Designing a minibinder for a Paenibacillaceae helix-turn-helix protein

The target is a helix-turn-helix conjugative transposon-like domain-containing protein from Paenibacillaceae.

Target sequence: MEEKEPRKNEDAYNLEQLSIKAREGDKRSMELILQFFEEDIKNLARYIRTSKEDAEQTLKLKLIEYIINEK

Starting binder: PKKKKLRRKLLALEIKRALVRIALDLVLKDAGDDDDDDDDDEGPTTELIRELQELEKEIDKEIEELEELLEEEEEEKQ

Here is the predicted structure of the unmutated complex.
Amino acid sequence: MEEKEPRKNEDAYNLEQLSIKAREGDKRSMELILQFFEEDIKNLARYIRTSKEDAEQTLKLKLIEYIINEK
Amino acid sequence: PKKKKLRRKLLALEIKRALVRIALDLVLKDAGDDDDDDDDDEGPTTELIRELQELEKEIDKEIEELEELLEEEEEEKQ
């Protein structure tokens, strides 16, 4: 299978619809949101004193909470 | 449509800003917990706090610019 890097991955990820579905409990939509921000989470984890794995997990959990509680 | 792309970008930036704030809160919590000599100097933790604050400020500026563009699009929407 040939894998092509389309520049419009963000267009395929409709964050607005993913957020709505994630708030409804769709775990796949939540996972896609976390994947979208994976690099940002990784970069921010470097600032946190805990292990990289713990920092990334904490950031992911807090992001999930933020999305669920978004107005 | 341009409005939908702007909203997607705005939402992405809002979430990124939230992540930066979360990281900042975690760093601030650690700085105030067990390090009683960090008040003496601007050690590595203070530099990290400053970097996160600047990053948040940059994102907030981008959000304001996008919100301004979206407000113009919403007023013309039928």

Everything said here about binding comes from computed structures, not from measurements.

1. What does E14M + I15R + I22F + A23Y do to the starting binder, the first baseline? Prediction: It binds far worse, with no reliable pose. All the swaps lie in binder helix 1, where I15 meets target F37 and L63, I22 meets L59 and K62, and A23 meets L44. The new rings may crowd this surface, but no swap can be singled out.

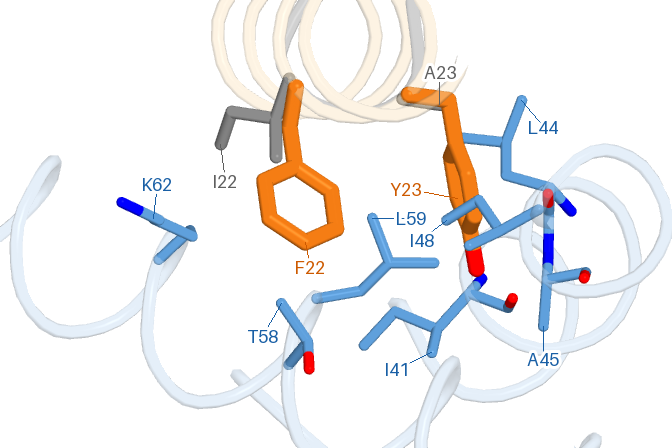
A23Y and I22F, laid onto the earlier pose near target L44, L59 and K62, with old side chains gray, new ones orange and target residues blue. Throughout, dashed lines are the polar contacts of just the one model drawn; a bond that most other predictions lack is treated as absent in the text.

2. How does R8Q + E14D + K16P + L52F fare? Prediction: This variant comes out behind. Salt bridges from binder R8 and K16 to target D11 and D40 disappear, as does binder E51's hydrogen bond to target Y47. Proline may also distort helix 1, outweighing the new hydrogen bond from binder D14 to target Y66.

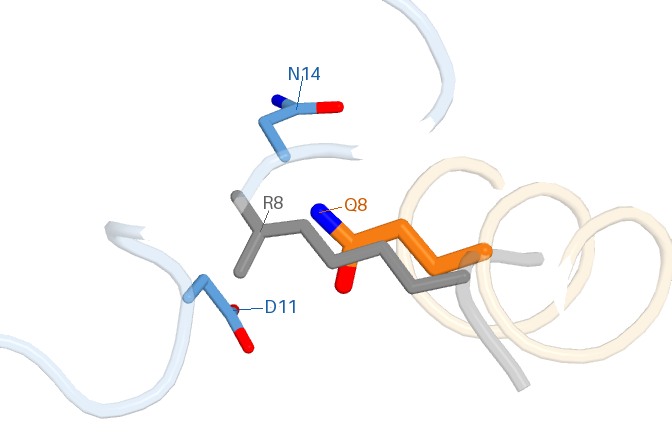
R8Q beside target D11 and N14.

3. What about R8N + E58K? Prediction: Binding stays about level, so the baseline stands. Binder N8 gives up the salt bridge to target D11 but hydrogen-bonds to the backbone of target L15 and E16, plausibly an even trade. Position 58, in helix 2, makes no lasting contact.

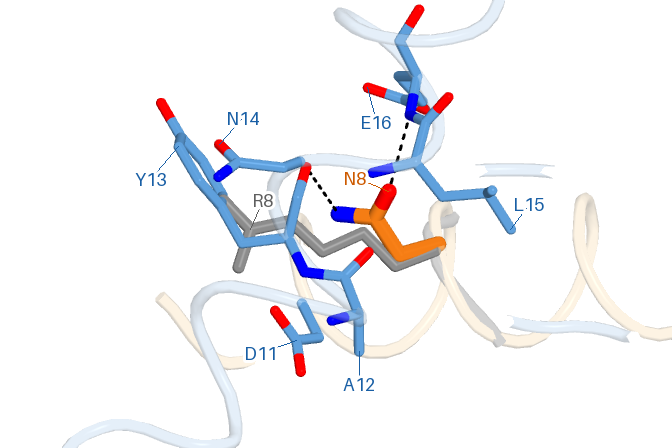
R8N near target D11, L15 and E16.

4. Does K5V + V27M matter? Prediction: Hardly. In helix 1, binder K5 only grazes target D11, so V5 has little to lose. Binder M27 keeps valine's contact with target Y47 but drops I48.

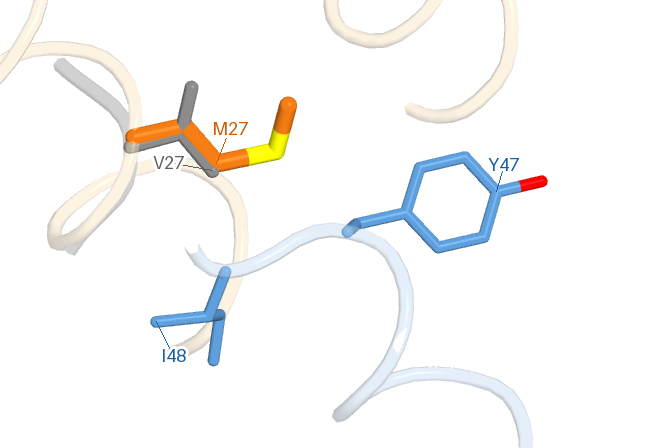
V27M beside target Y47 and I48.

5. What follows from R7Q + I22A? Prediction: The variant ties with the baseline. Binder Q7 loses a faint touch on target E16, and the smaller A22 keeps target K62 but leaves L59. Binder I15 gains target Y66 and I67, which may compensate.

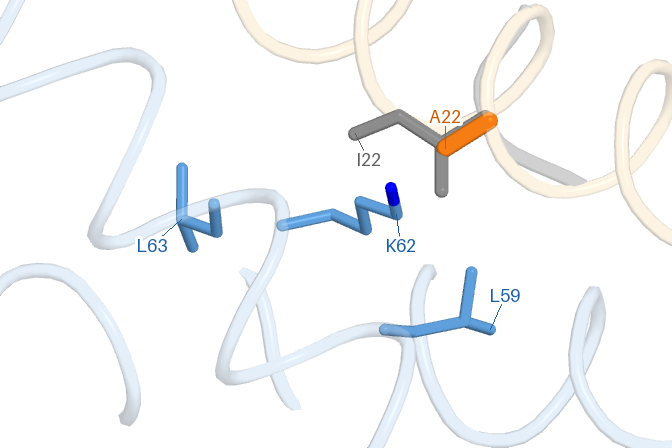
I22A near target L59 and K62.

6. Where does I15N + L19S land? Prediction: Far behind, without a dependable pose. In the baseline, both binder side chains rest against target F37 and L63, and L19 also reaches I41. Short polar replacements probably cannot cover this oily patch.

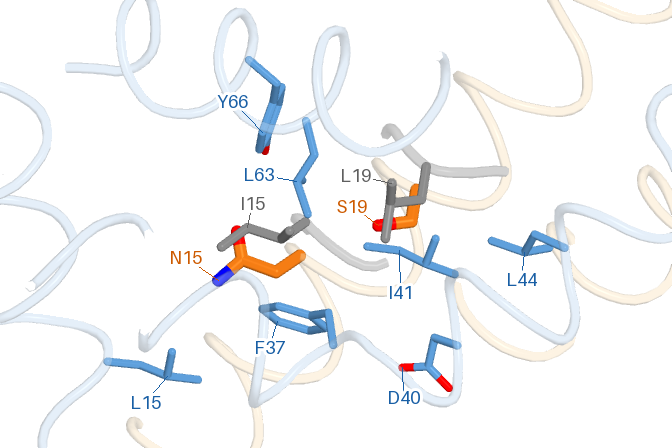
I15N and L19S facing target F37, I41 and L63.

7. What is the effect of A12G + K16M + L52I + L55M? Prediction: Binding is about unchanged. Binder M16 loses the salt bridge to target D40 but lies against it and F37, while M55 in helix 2 settles against target L44 and Y47. Nonpolar contact may make up for the lost charge pair.

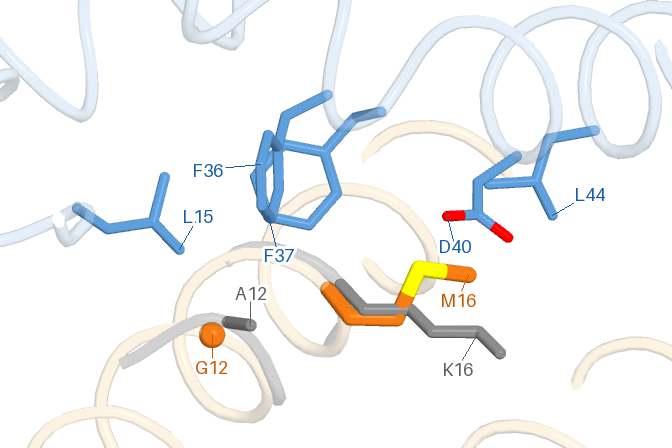
K16M and A12G near target F36, F37 and D40.

8. How does R8H + L19F + L48F + L52M compare? Prediction: It binds worse. Binder H8 loses the salt bridge to target D11, and M52 shifts from target Y47 to L44. Binder F19 touches more of the target than leucine does, adding D40, L44 and L59, so wider contact alone does not ensure a better fit.

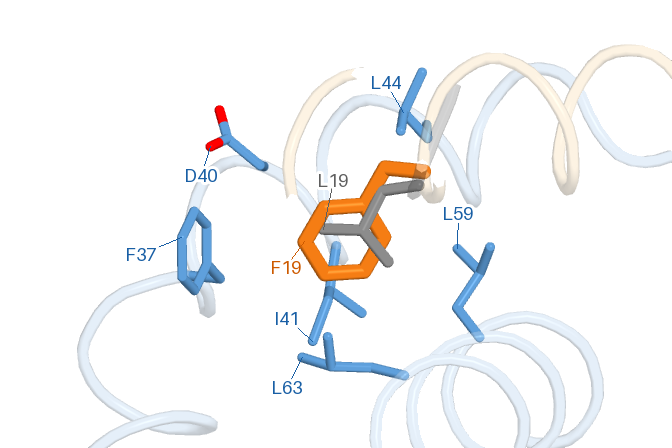
L19F among target F37, I41, L44 and L63.

9. Does L11V + E14K + I15L + D30N change anything? Prediction: Very little. Binder V11 keeps target L15 and E16, and the leucine at binder position 15 trades target L63 for L15, Y66 and I67. Binder K14 removes a like-charge pairing with target E70, while N30 forfeits the salt bridge to target R49; these effects may cancel.

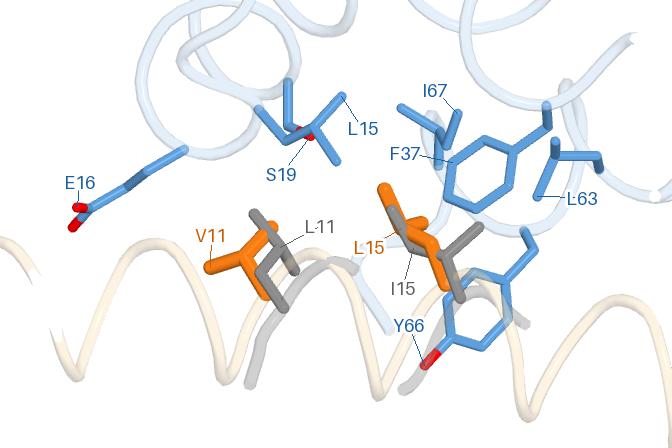
I15L and L11V near target L15, E16, F37 and Y66.

10. What happens with R8N + I15Y + L48F + E74I? Prediction: The variant comes out ahead and becomes the baseline. Binder Y15 leaves target L63, spreads across L15, I33, F37, Y66 and I67, and hydrogen-bonds to S19. Binder N8 bonds to the target backbone, F48 keeps target Y47, and I74 makes no steady contact. Tyrosine's ring and hydroxyl suit a nonpolar pocket with a polar edge, making it a plausible contributor, though it is not tested alone.

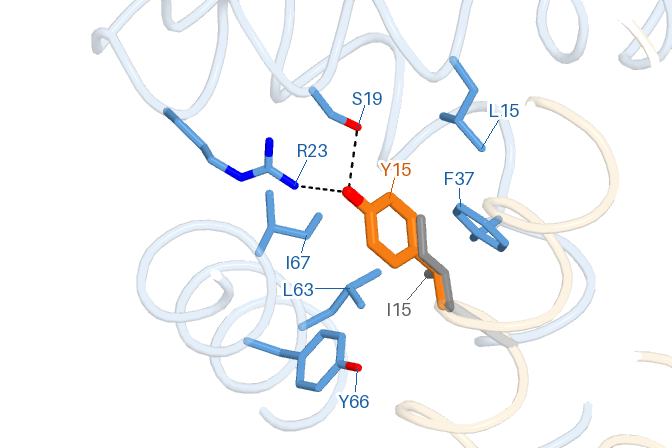
I15Y near target S19, F37, Y66 and I67.

11. How does L26I + V27N do? Prediction: It is level with the new baseline. In helix 1, binder I26 keeps target I48 but loses T58, and A23 slips off target L44. Binder N27 replaces nonpolar contact with a hydrogen bond to the backbone of target Y47, perhaps offsetting those losses.

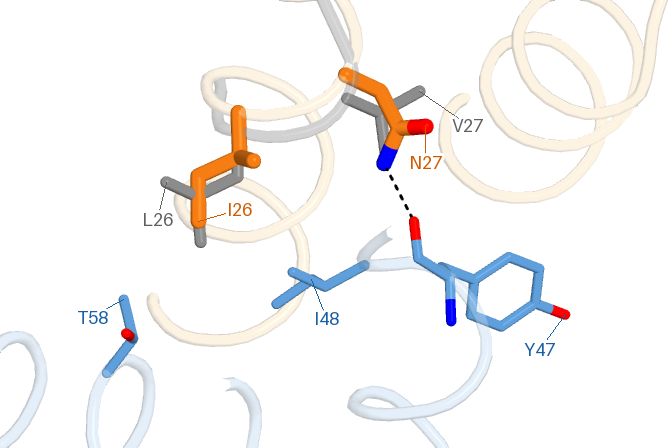
L26I and V27N near target Y47, I48 and T58.

12. What comes of I22V + L55Q? Prediction: Binding holds about steady. The shorter binder V22 still reaches target L59 and K62. Binder Q55 exchanges a glancing contact with target L44 for a hydrogen bond to Y47, with no evident benefit.

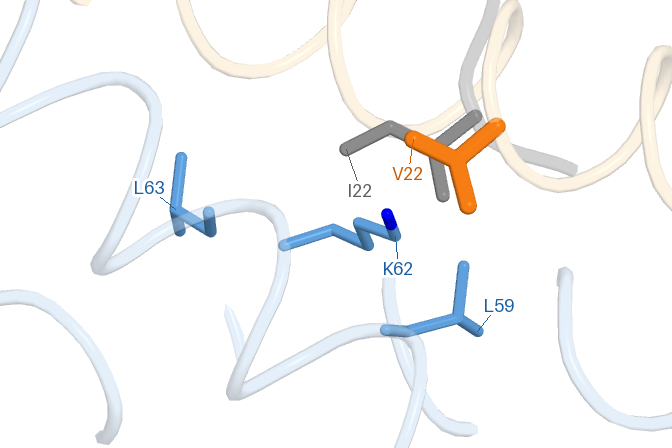
I22V beside target L59 and K62.

13. What does K3I + D41L do? Prediction: It binds better, and both swaps join the baseline. Neither binder position, 3 in helix 1 or 41 in the loop, touches the target steadily before or after. Binder R7 now rests against target E16, but the contacts do not really explain the gain.

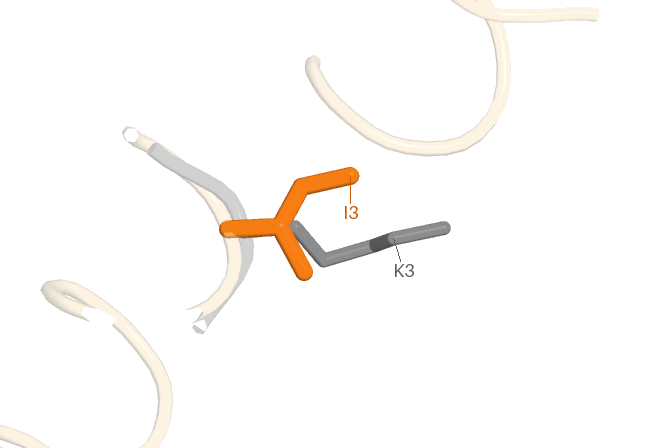
K3I, with no target residue close enough to draw.

14. How does R7H + A18P + L19Y + D30N fare? Prediction: It falls far behind. Binder Y19 hydrogen-bonds to the backbone of target L59 but leaves F37, and Y15 loses target I33 and I67. Binder H7 and N30 only brush their partners. P18 still meets target Y66, yet a mid-helix proline and a bulkier residue 19 could both unsettle the central fit.

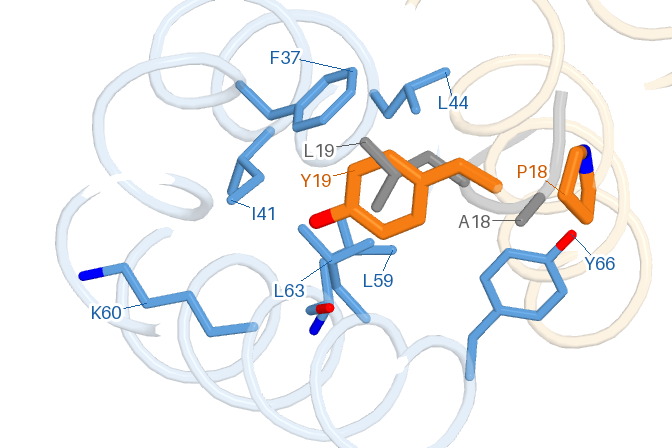
L19Y and A18P near target F37, L59, L63 and Y66.

15. And N8H + V20R? Prediction: The pair binds worse. Binder H8 bonds to the backbone of target Y13 instead of L15 and E16, and R7 loses target E16. Binder R20 still meets target L44 but brings a charge beside that oily residue. Either swap could be responsible.

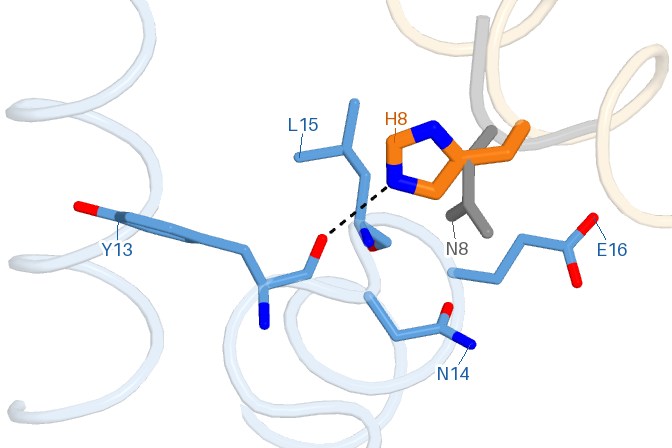
N8H near target Y13, L15 and E16.

16. Where does N8R + L11A + V27I + D30S end up? Prediction: Behind the baseline. Binder R8 lacks asparagine's backbone bonds, and the small A11 scarcely reaches target L15 and E16, which likely loosens this end of helix 1. Binder I27 keeps target Y47, while S30 only skims R49.

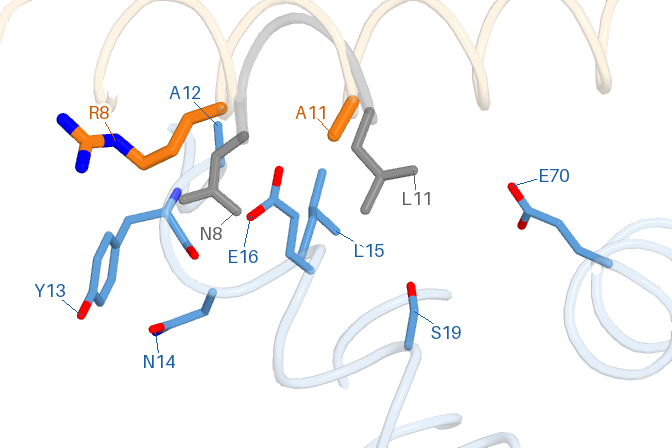
N8R and L11A near target Y13, L15 and E16.

17. Does A12M + D39T make a difference? Prediction: No appreciable one. Binder M12 turns alanine's light touch on target F36 and F37 into fuller contact, while R7 loses target E16. Position 39, in the binder's loop, has no steady partner.

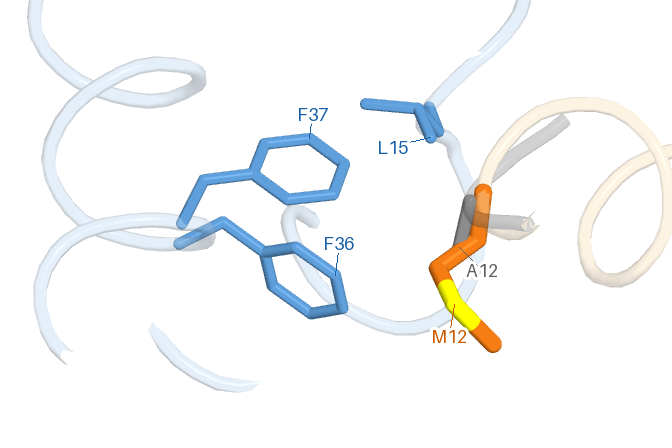
A12M beside target F36 and F37.

18. What results from N8S + Y15I? Prediction: This variant comes out behind. Binder S8 bonds to the backbone of target Y13 rather than L15 and E16. Binder I15 cannot make the hydrogen bonds that the baseline's tyrosine forms with target S19 and E70, and it also loses I33 and Y66. Both losses may count.

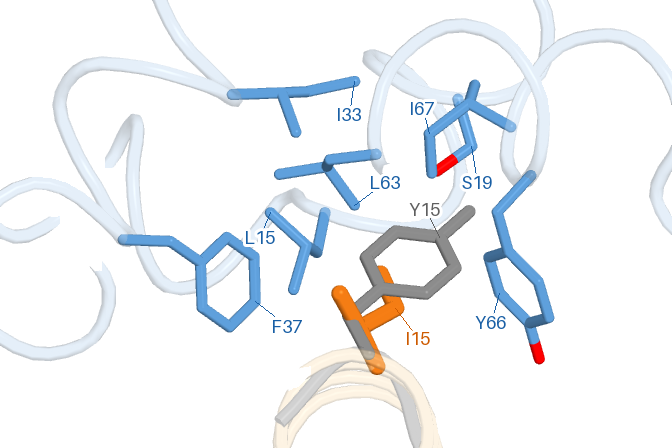
Y15I near target S19, I33, F37 and Y66.

19. How does Y15R + F48T compare? Prediction: It roughly matches the baseline, which stays. Binder R15 keeps the hydrogen bond to target S19, lies along F37, Y66 and I67, and forms a salt bridge with E70, despite the like charge of nearby target R23. Binder T48 still meets target Y47. Arginine seems able to stand in for tyrosine, so I15R alone probably does not explain variant 1.

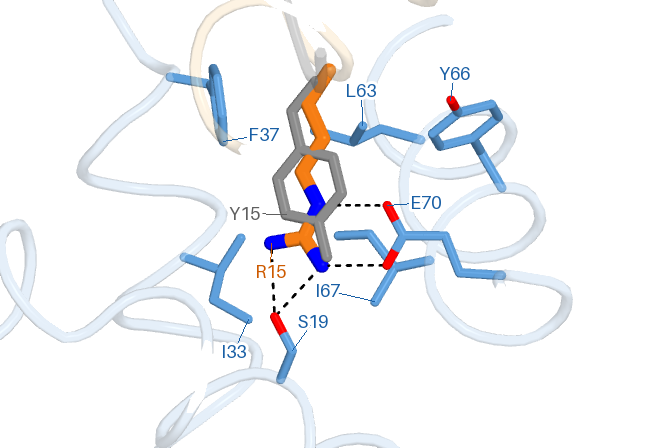
Y15R near target S19, F37, Y66 and E70.

The best design overall is variant 13, carrying K3I + R8N + I15Y + D41L + L48F + E74I. It is predicted to bind far better than the start, with a confidently modelled interface.

Final binder: PKIKKLRNKLLALEYKRALVRIALDLVLKDAGDDDDDDDDLEGPTTEFIRELQELEKEIDKEIEELEELLEEEIEEKQ

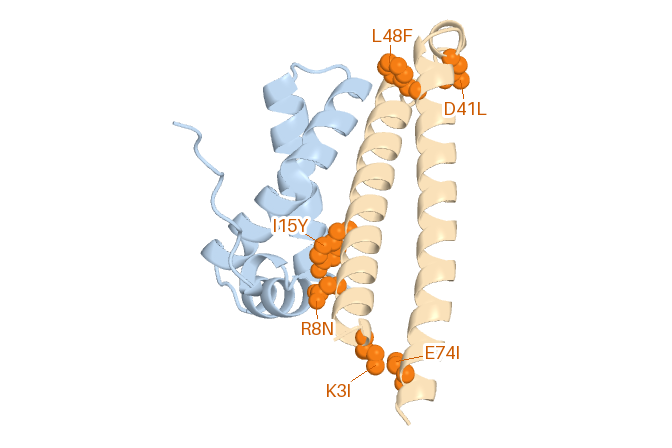
The final complex, target pale blue and binder pale orange, with side chains that differ from the start as orange spheres.

What does this target want from a binder? The predictions favor an intact helix 1 laid along the target's nonpolar surface, with leucine at binder position 19 against target F37, I41, L59 and L63. At binder position 15 they favor a large side chain with a polar tip, tyrosine or arginine, that covers target F37, Y66 and I67 and reaches S19 and E70. Asparagine suits position 8, bonding to the backbone of target L15 and E16, with leucine or valine at 11 beside it. Binder positions 48, 51 and 52 in helix 2 support the interface at target Y47, while 12, 22 and 27 accept some variety.

The predictions argue against prolines in helix 1, replacing binder L19 with serine or an aromatic ring, small polar residues at 15 and 19 together, and paired rings at 22 and 23. Each of these appears only alongside other swaps, so the individual cautions remain inferences.